Scientist: Let's start with the two sequences. The target is a putative quinol monooxygenase from Actinomycetes, possibly one domain of it: MERYVFAKVTARPGNGPALRAAAQRIVPATRAEDGCLAYGLFQSAEDENELWFSARWRDQDALDAHGVSAHVAVWLGEVDRLATGPVQVSVARDVSEGEGE
The binder is a 64-residue minibinder, and this is the starting design: MSEITAKEELTIEKDDDGNEYVKFLLTVIKDGETYQILIEYHDDVEESIKSAKRFKELMLEALQ

The two are predicted to dock like this:
Amino acid sequence: MERYVFAKVTARPGNGPALRAAAQRIVPATRAEDGCLAYGLFQSAEDENELWFSARWRDQDALDAHGVSAHVAVWLGEVDRLATGPVQVSVARDVSEGEGE
Amino acid sequence: MSEITAKEELTIEKDDDGNEYVKFLLTVIKDGETYQILIEYHDDVEESIKSAKRFKELMLEALQ
Repeated sequence: MERYVFAKVTARPGNGPALRAAAQRIVPATRAEDGCLAYGLFQSAEDENELWFSARWRDQDALDAHGVSAHVAVWLGEVDRLATGPVQVSVARDVSEGEGE
Repeated sequence: MSEITAKEELTIEKDDDGNEYVKFLLTVIKDGETYQILIEYHDDVEESIKSAKRFKELMLEALQ
């Protein structure tokens, strides 16, 4: 079952450019992971310190492997240093077809 | 040898539509470095708890 991920994180005042650079560094490695079907990084149009991620993963195992990868570990250390709090990750599944009628 | 400590906080919460979800905060400290992630699983509660605990095990294994 595919997993959809939406995440956000906010830099502390003054740390926006550094947090964005740290986030940008994981994008190529993440897109190369087995089971990464889509991966995007976005900056809020309303708050330059707020970053958003969107991703689609083949299954839960692929998402878990991403979460424990070396490039994510480096990223989480940067988040601790630069952000107001932990990255907030939401794991969801596609319900567009109305299966929960 | 590396020193690793971990703390987890897991709660079951409701979204705006009244659907339950699992909120999981994992904090791992390895050699003074903090690795923290907050995950919300918007899926079956029992399966989400299994996923959260498995993720913690994988994270600890990867940081060894």
Where do they meet?

Colleague: Mostly along the binder's strand 3, which pairs with the target's strand at Q88 to A92 through backbone H-bonds to V87, V89 and V91. Y35 packs on the target's A73 and L76, T34 on D80, and I37 and I39 on V89. The binder's helix 1 adds F55 on G67 and V68, L58 on D64 and A62 on V68. Keep in mind that nobody has measured binding here: structures and outcomes alike are a prediction model's output.

Scientist: First candidate: T34→F and E40→F on strand 3, with F55→I on helix 1. Is that a neutral change as far as binding goes?

Colleague: No, it's predicted to be detrimental, by a wide margin. The model can't settle on a placement for this binder, so there are no new contacts to read. Before, E40 made backbone H-bonds with V89 and V91 plus an H-bond to S90. Phenylalanine's side chain can't H-bond, which may contribute. The starting design remains the best design so far.

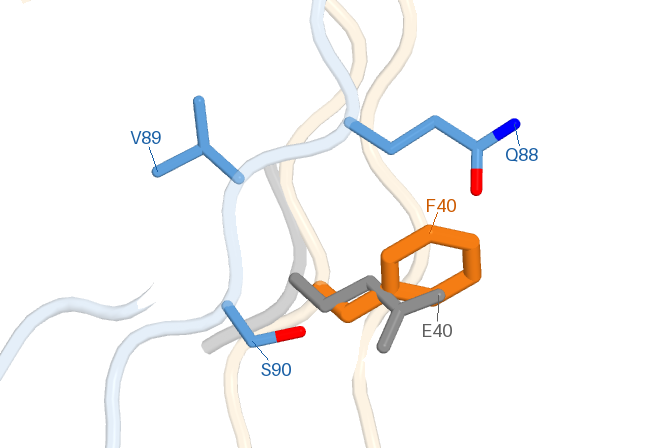
Close-up of E40→F near the target's Q88, V89 and S90, with the old side chain in gray, the new one in orange and the target in blue. Only one of the repeated predictions is pictured each time, with dashes for its possible hydrogen bonds; the text counts only contacts that most of the models share.

Scientist: Next, Y35→S, I37→H and F55→A. Is this variant a weaker or stronger partner for the target?

Colleague: Much weaker, by the prediction, and again without a dependable pose. Y35 had covered A73 and L76, I37 had sat on V89, and F55 on G67 and V68. All three replacements are smaller or more polar, so a loss of greasy contact is a reasonable inference. The starting design stays in place.

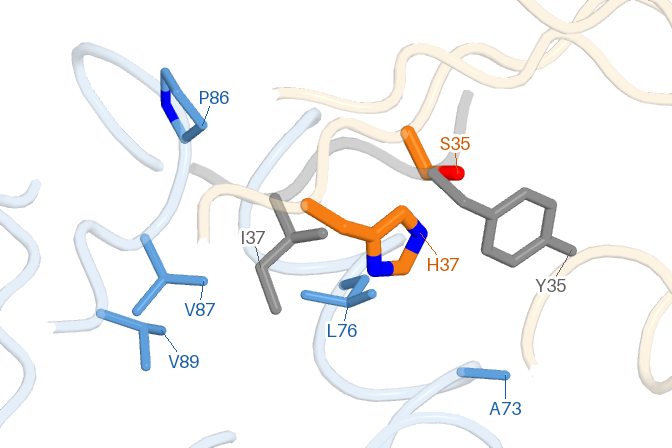
Close-up of I37→H and Y35→S, laid onto the earlier design's pose, with the target's A73, L76, P86, V87 and V89.

Scientist: What happens to binding if we go with T34→H, E40→T and F55→G?

Colleague: It gets far weaker, according to the model, which doesn't commit to a bound arrangement. Glycine has no side chain to replace F55's contact with G67 and V68, a likely part of the problem, though the three mutations can't be separated. Nothing is carried forward.

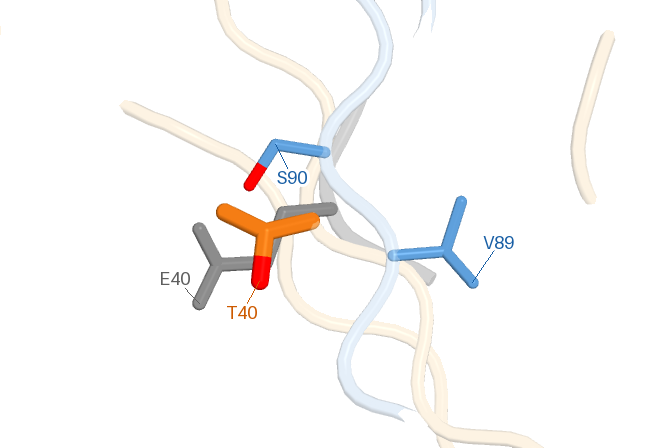
Close-up of E40→T with the target's V89 and S90.

Scientist: Then Q36→R and E40→N on strand 3, plus S51→T on helix 1. Harmful or helpful to the complex with the target?

Colleague: Helpful, the model predicts, so all three mutations carry forward. R36 still packs on P86, as Q36 did. N40 keeps the backbone H-bonds with V89 and V91 but gives up the one to S90. T51 now packs on Q60, which S51 only grazed, perhaps because threonine is slightly larger. Which mutation earns the credit can't be told.

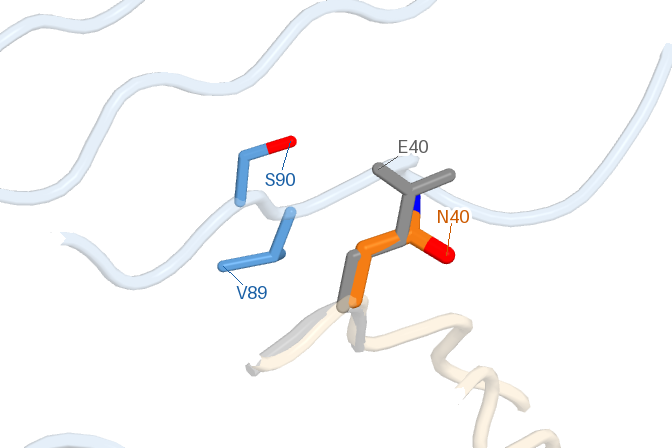
Close-up of E40→N with the target's V89 and S90.

Scientist: True or false: with Y35→R, H42→R, D43→R and A62→M, the candidate would outperform the best design so far in binding the target?

Colleague: False; it is predicted to underperform badly, with no trustworthy pose. D43, in the loop after strand 3, had formed a salt bridge with the target's R93. Arginine there would put like charges near each other, a plausible cost. Y35's packing on A73 and L76 is also at stake. The best design so far is unchanged.

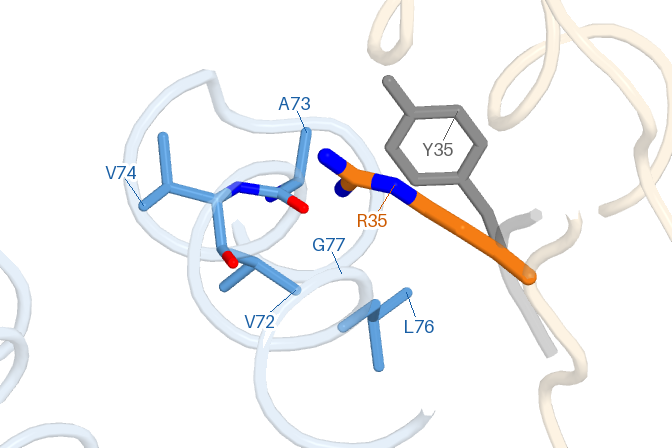
Close-up of Y35→R, laid onto the earlier design's pose, with the target's V72, A73, V74, L76 and G77.

Scientist: Does I39→E, N40→D, D43→E and M59→A help or hurt?

Colleague: Hurts, and severely, in the model's estimate. The placement is lost here too. I39 had packed on V89, and a charged glutamate is a poor stand-in for a greasy side chain on a valine, so that swap is a suspect. M59, on helix 1, had made only slight contact with G67, V68 and L76. None of the four is kept.

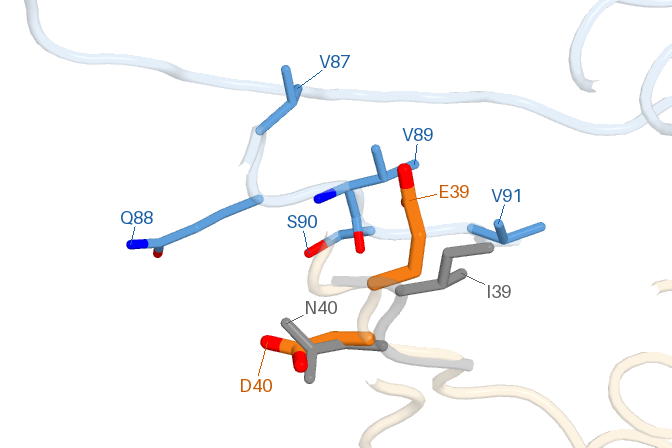
Close-up of I39→E and N40→D, laid onto the earlier design's pose, with the target's V87, Q88, V89, S90 and V91.

Scientist: Now E8→D and T11→S on strand 1, I29→V on strand 2 and L60→I on helix 1. Is that neutral as far as binding goes?

Colleague: No, it's predicted to be beneficial, and all four are carried forward. Yet none of these positions steadily touches the target, before or after. The contacts therefore don't explain the gain, and no single mutation can be credited.

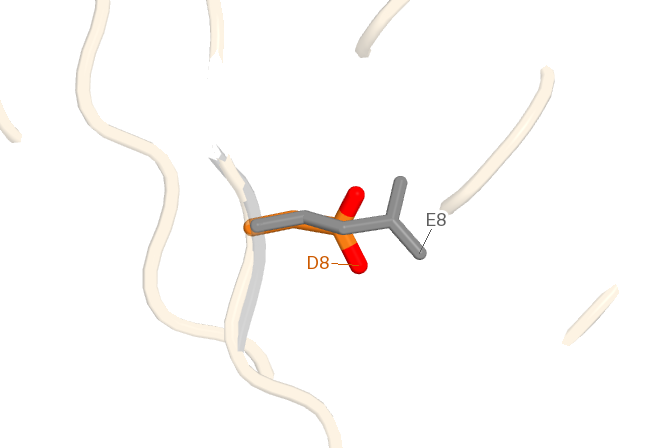
Close-up of E8→D, with no target residue close enough to be drawn.

Scientist: Take L25→I, Y35→F, L38→M and M59→L. Weaker or stronger?

Colleague: Much weaker, it appears from the prediction. F35 keeps L76 but loses A73 and G77. M38 keeps its backbone H-bonds with V87 and V89 but no longer packs on P86 and Q88. I25 loses a slight touch on P86, and T34 lets go of D80. L59 does gain V68. Losing tyrosine's hydroxyl may matter at 35, but the four changes came together. The earlier design stands.

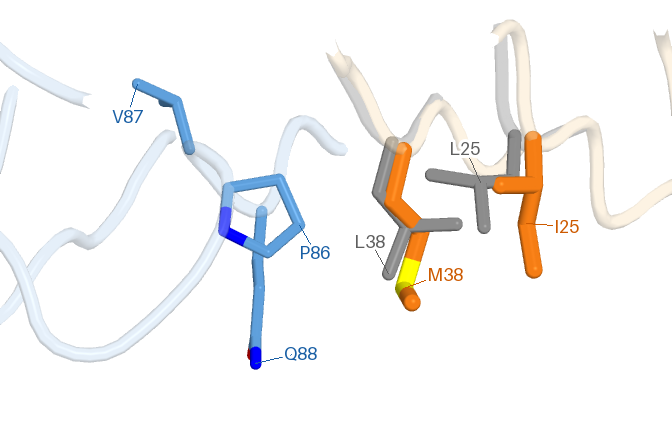
Close-up of L38→M and L25→I with the target's P86, V87 and Q88.

Scientist: What happens to binding with L25→M, N40→Q, D43→F and F55→E?

Colleague: It is predicted to become far weaker, despite some new contacts: M25 packs on P86 and F43 on V91, while Q40 keeps both backbone H-bonds. The likely trouble is E55, which replaces an aromatic contact with D64, G67 and V68 by a negative charge close to D64's own. The candidate is set aside.

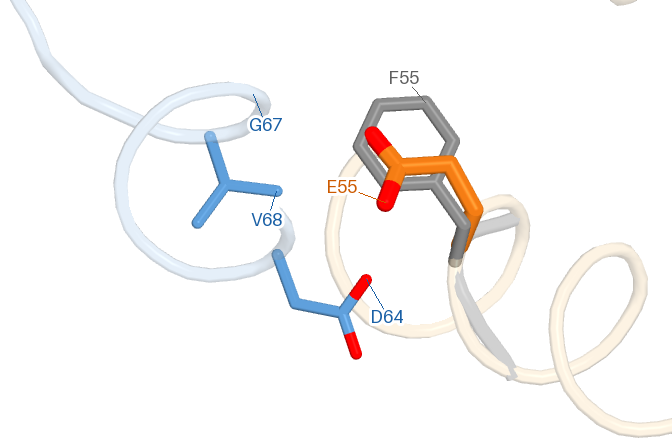
Close-up of F55→E with the target's D64, G67 and V68.

Scientist: Four valines next: L25→V, Y35→V, I37→V and M59→V. Harmful or helpful?

Colleague: Harmful, by the model's reckoning, though less drastically than many of the others. V35 reaches L76 but not A73 or G77, and V37 gives up V89 for a faint touch on L76. T34's contact with D80 and L38's backbone H-bond with V87 go too, while V59 gains V68. Valine is smaller than what it replaces at 35 and 37, which fits the lost packing. No change to the best design so far.

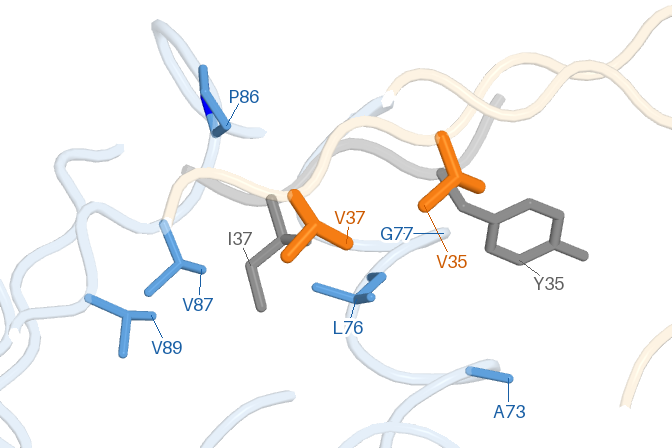
Close-up of Y35→V and I37→V with the target's A73, L76, G77, P86, V87 and V89.

Scientist: True or false: T34→N, H42→L, L58→A and M59→E together would outperform the best design so far?

Colleague: False; the prediction has it well behind. L42 keeps the backbone H-bond with V91 and even packs on V91 and A92. Elsewhere, N34 only brushes D80, A58 no longer packs on D64, and F55 loses D64 as well. Alanine is probably too short to replace leucine's contact. These mutations are dropped.

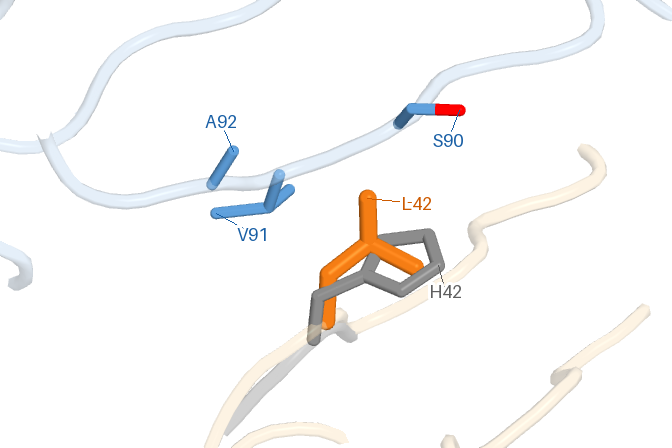
Close-up of H42→L with the target's S90, V91 and A92.

Scientist: Does L38→W, I39→W, H42→R and L58→F help or hurt?

Colleague: Hurts, with a large predicted loss and no settled pose. L38 had packed on P86 and Q88, and I39 on V89. Two tryptophans side by side on strand 3 may simply be too bulky for that space. The incumbent holds.

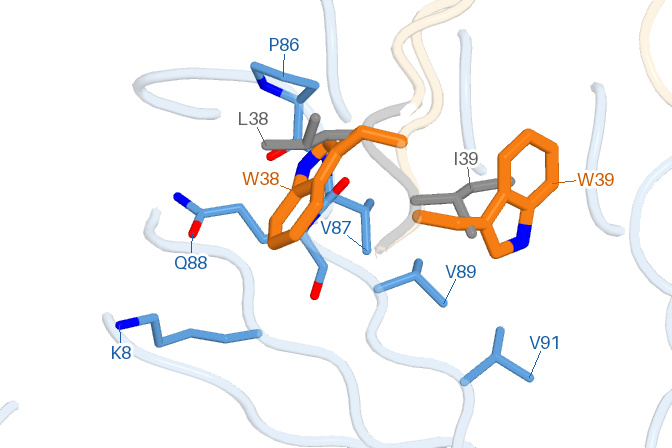
Close-up of L38→W and I39→W, laid onto the earlier design's pose, with the target's K8, P86, V87, Q88, V89 and V91.

Scientist: Is Y41→W, H42→K, D43→E and T51→S a neutral set?

Colleague: No, it's strongly detrimental in the prediction, even though W41 keeps V91 and adds Q60, K42 keeps its backbone H-bond with V91, and E43 forms a salt bridge with the target's R3. Against that, S51 barely reaches Q60, T34 loses D80 and F55 loses D64. Those losses may outweigh the gains, but the contacts don't settle it. Nothing carries over.

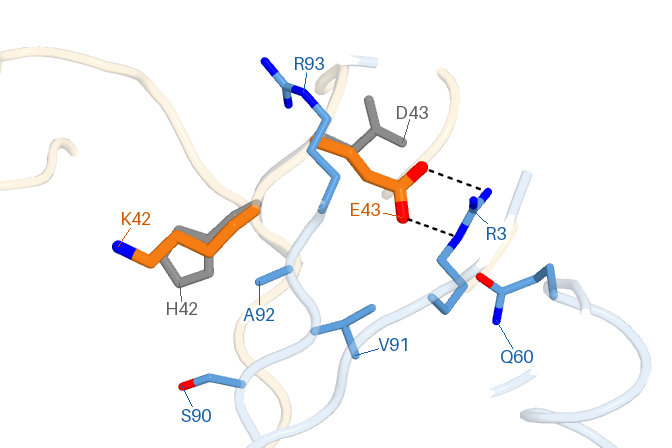
Close-up of D43→E and H42→K with the target's R3, Q60, S90, V91, A92 and R93.

Scientist: Now E3→N in a loop, E9→T on strand 1, K23→S on strand 2 and E61→K on helix 1. Weaker or stronger partner?

Colleague: Stronger, it appears from the model, and all four join the best design so far. None of them has a steady target contact before or after, so the interface offers no explanation, and the credit can't be divided.

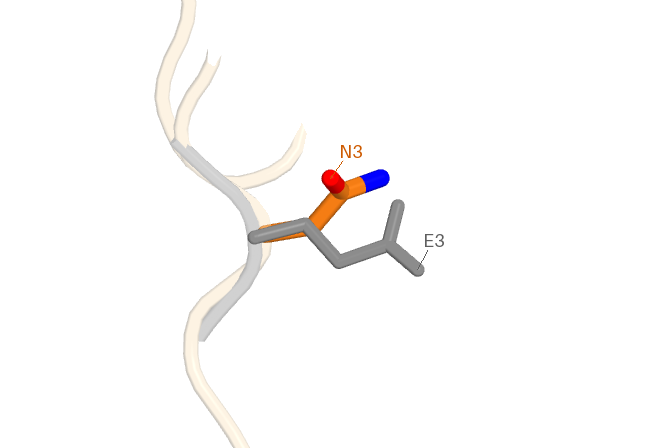
Close-up of E3→N, with no target residue close enough to be drawn.

Scientist: What happens if we go with R36→M, I39→V, N40→F and L63→I?

Colleague: Binding is expected to get much weaker, and the pose dissolves. R36 had packed on P86, I39 on V89, and N40 had its backbone H-bonds with V89 and V91. Asparagine to phenylalanine is a big jump in size and a loss of polarity, so it may contribute. The best design so far keeps its place.

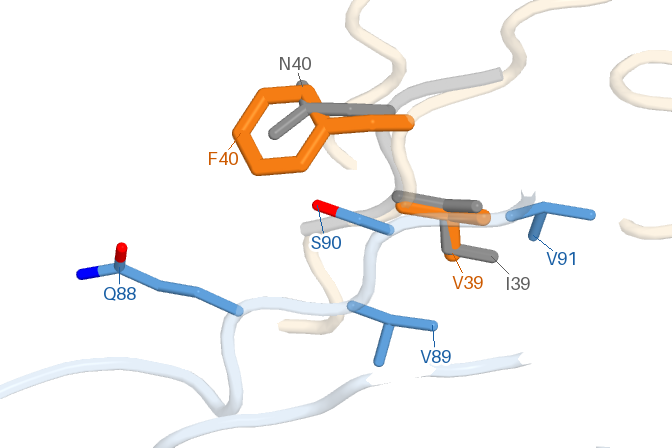
Close-up of N40→F and I39→V, laid onto the earlier design's pose, with the target's Q88, V89, S90 and V91.

Scientist: E33→Y, Y35→E, I37→V and F55→M: harmful or helpful?

Colleague: Harmful, and heavily so by prediction. E35 still sits on A73 and L76, but a charge suits those greasy residues poorly, a likely cost. V37 only skims P86, V87 and V89, M55 keeps D64 but loses G67 and V68, and A62 loses V68. Position 33 touches nothing either way. The set is rejected.

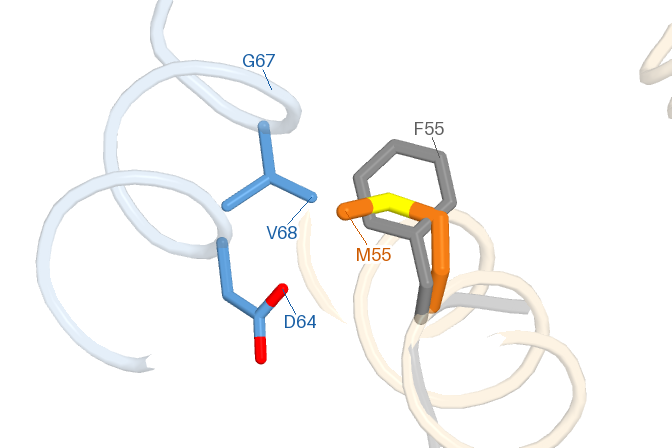
Close-up of F55→M with the target's D64, G67 and V68.

Scientist: True or false: E33→F, R36→Y, I39→V and T51→S would outperform the best design so far?

Colleague: False; it is predicted to fall far short. Y36 still packs on P86 and V39 on V89, and M59 gains V68. But S51 barely touches Q60, perhaps because serine is smaller, while T34 loses D80 and F55 loses D64. The best design so far is retained.

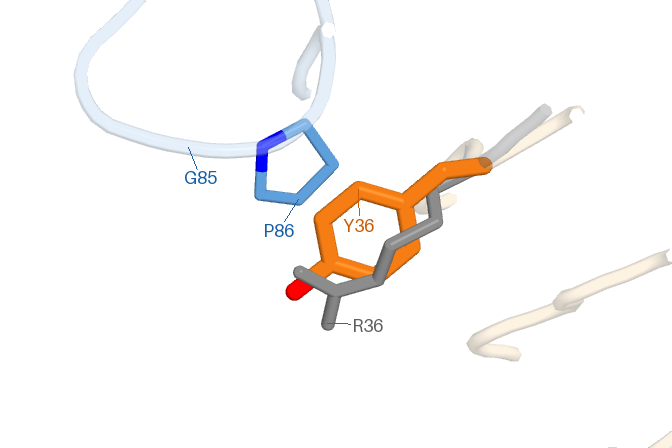
Close-up of R36→Y with the target's G85 and P86.

Scientist: So which design comes out on top overall?

Colleague: The one that took up E3→N, E9→T, K23→S and E61→K, on top of the two earlier sets of gains. It is predicted to bind far better than the starting design: MSNITAKDTLSIEKDDDGNEYVSFLLTVVKDGETYRILINYHDDVEESIKTAKRFKELMIKALQ

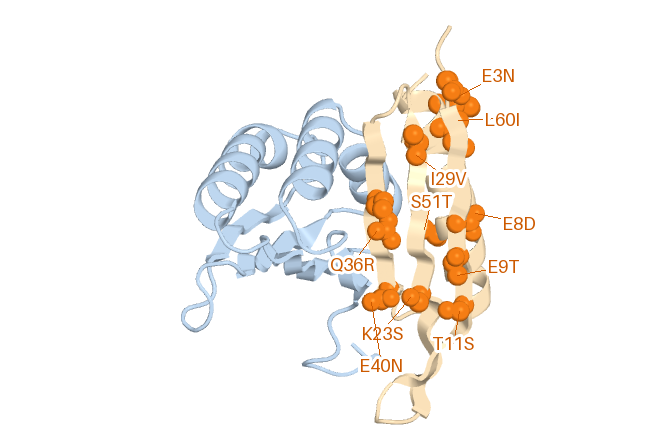
The whole final complex, with the target in pale blue, the binder in pale orange and the side chains that differ from the start as orange spheres.

Scientist: What does this target want from a binder, then?

Colleague: The predictions favor a strand that pairs with V87, V89 and V91 through its backbone, carrying greasy side chains: L38 against P86 and Q88, I37 and I39 against V89. Y35 should stay tyrosine over A73 and L76; S, R, F, V and E there all came in losing sets. On the helix, F55 looks best left aromatic beside D64, G67 and V68, since I, A, G, E and M all appeared in losers, and acid near D64 looks especially risky. L58 on D64 and A62 on V68 are worth keeping.

Scientist: And the polar positions?

Colleague: T34 on D80 and T51 on Q60 seem to suit small polar side chains, with threonine preferred to serine at 51. R36 on P86 and N40 belong to a winning set, while F, T, D and Q at 40 sat in losing ones. Avoid charge on the greasy strand positions, bulky tryptophans at 38 and 39, and trading core contacts for new ones at the loop. Since mutations always came in groups, these are leanings rather than proofs. Positions away from the interface deserve attention too: two of the three predicted gains came entirely from there, for reasons the contacts don't show.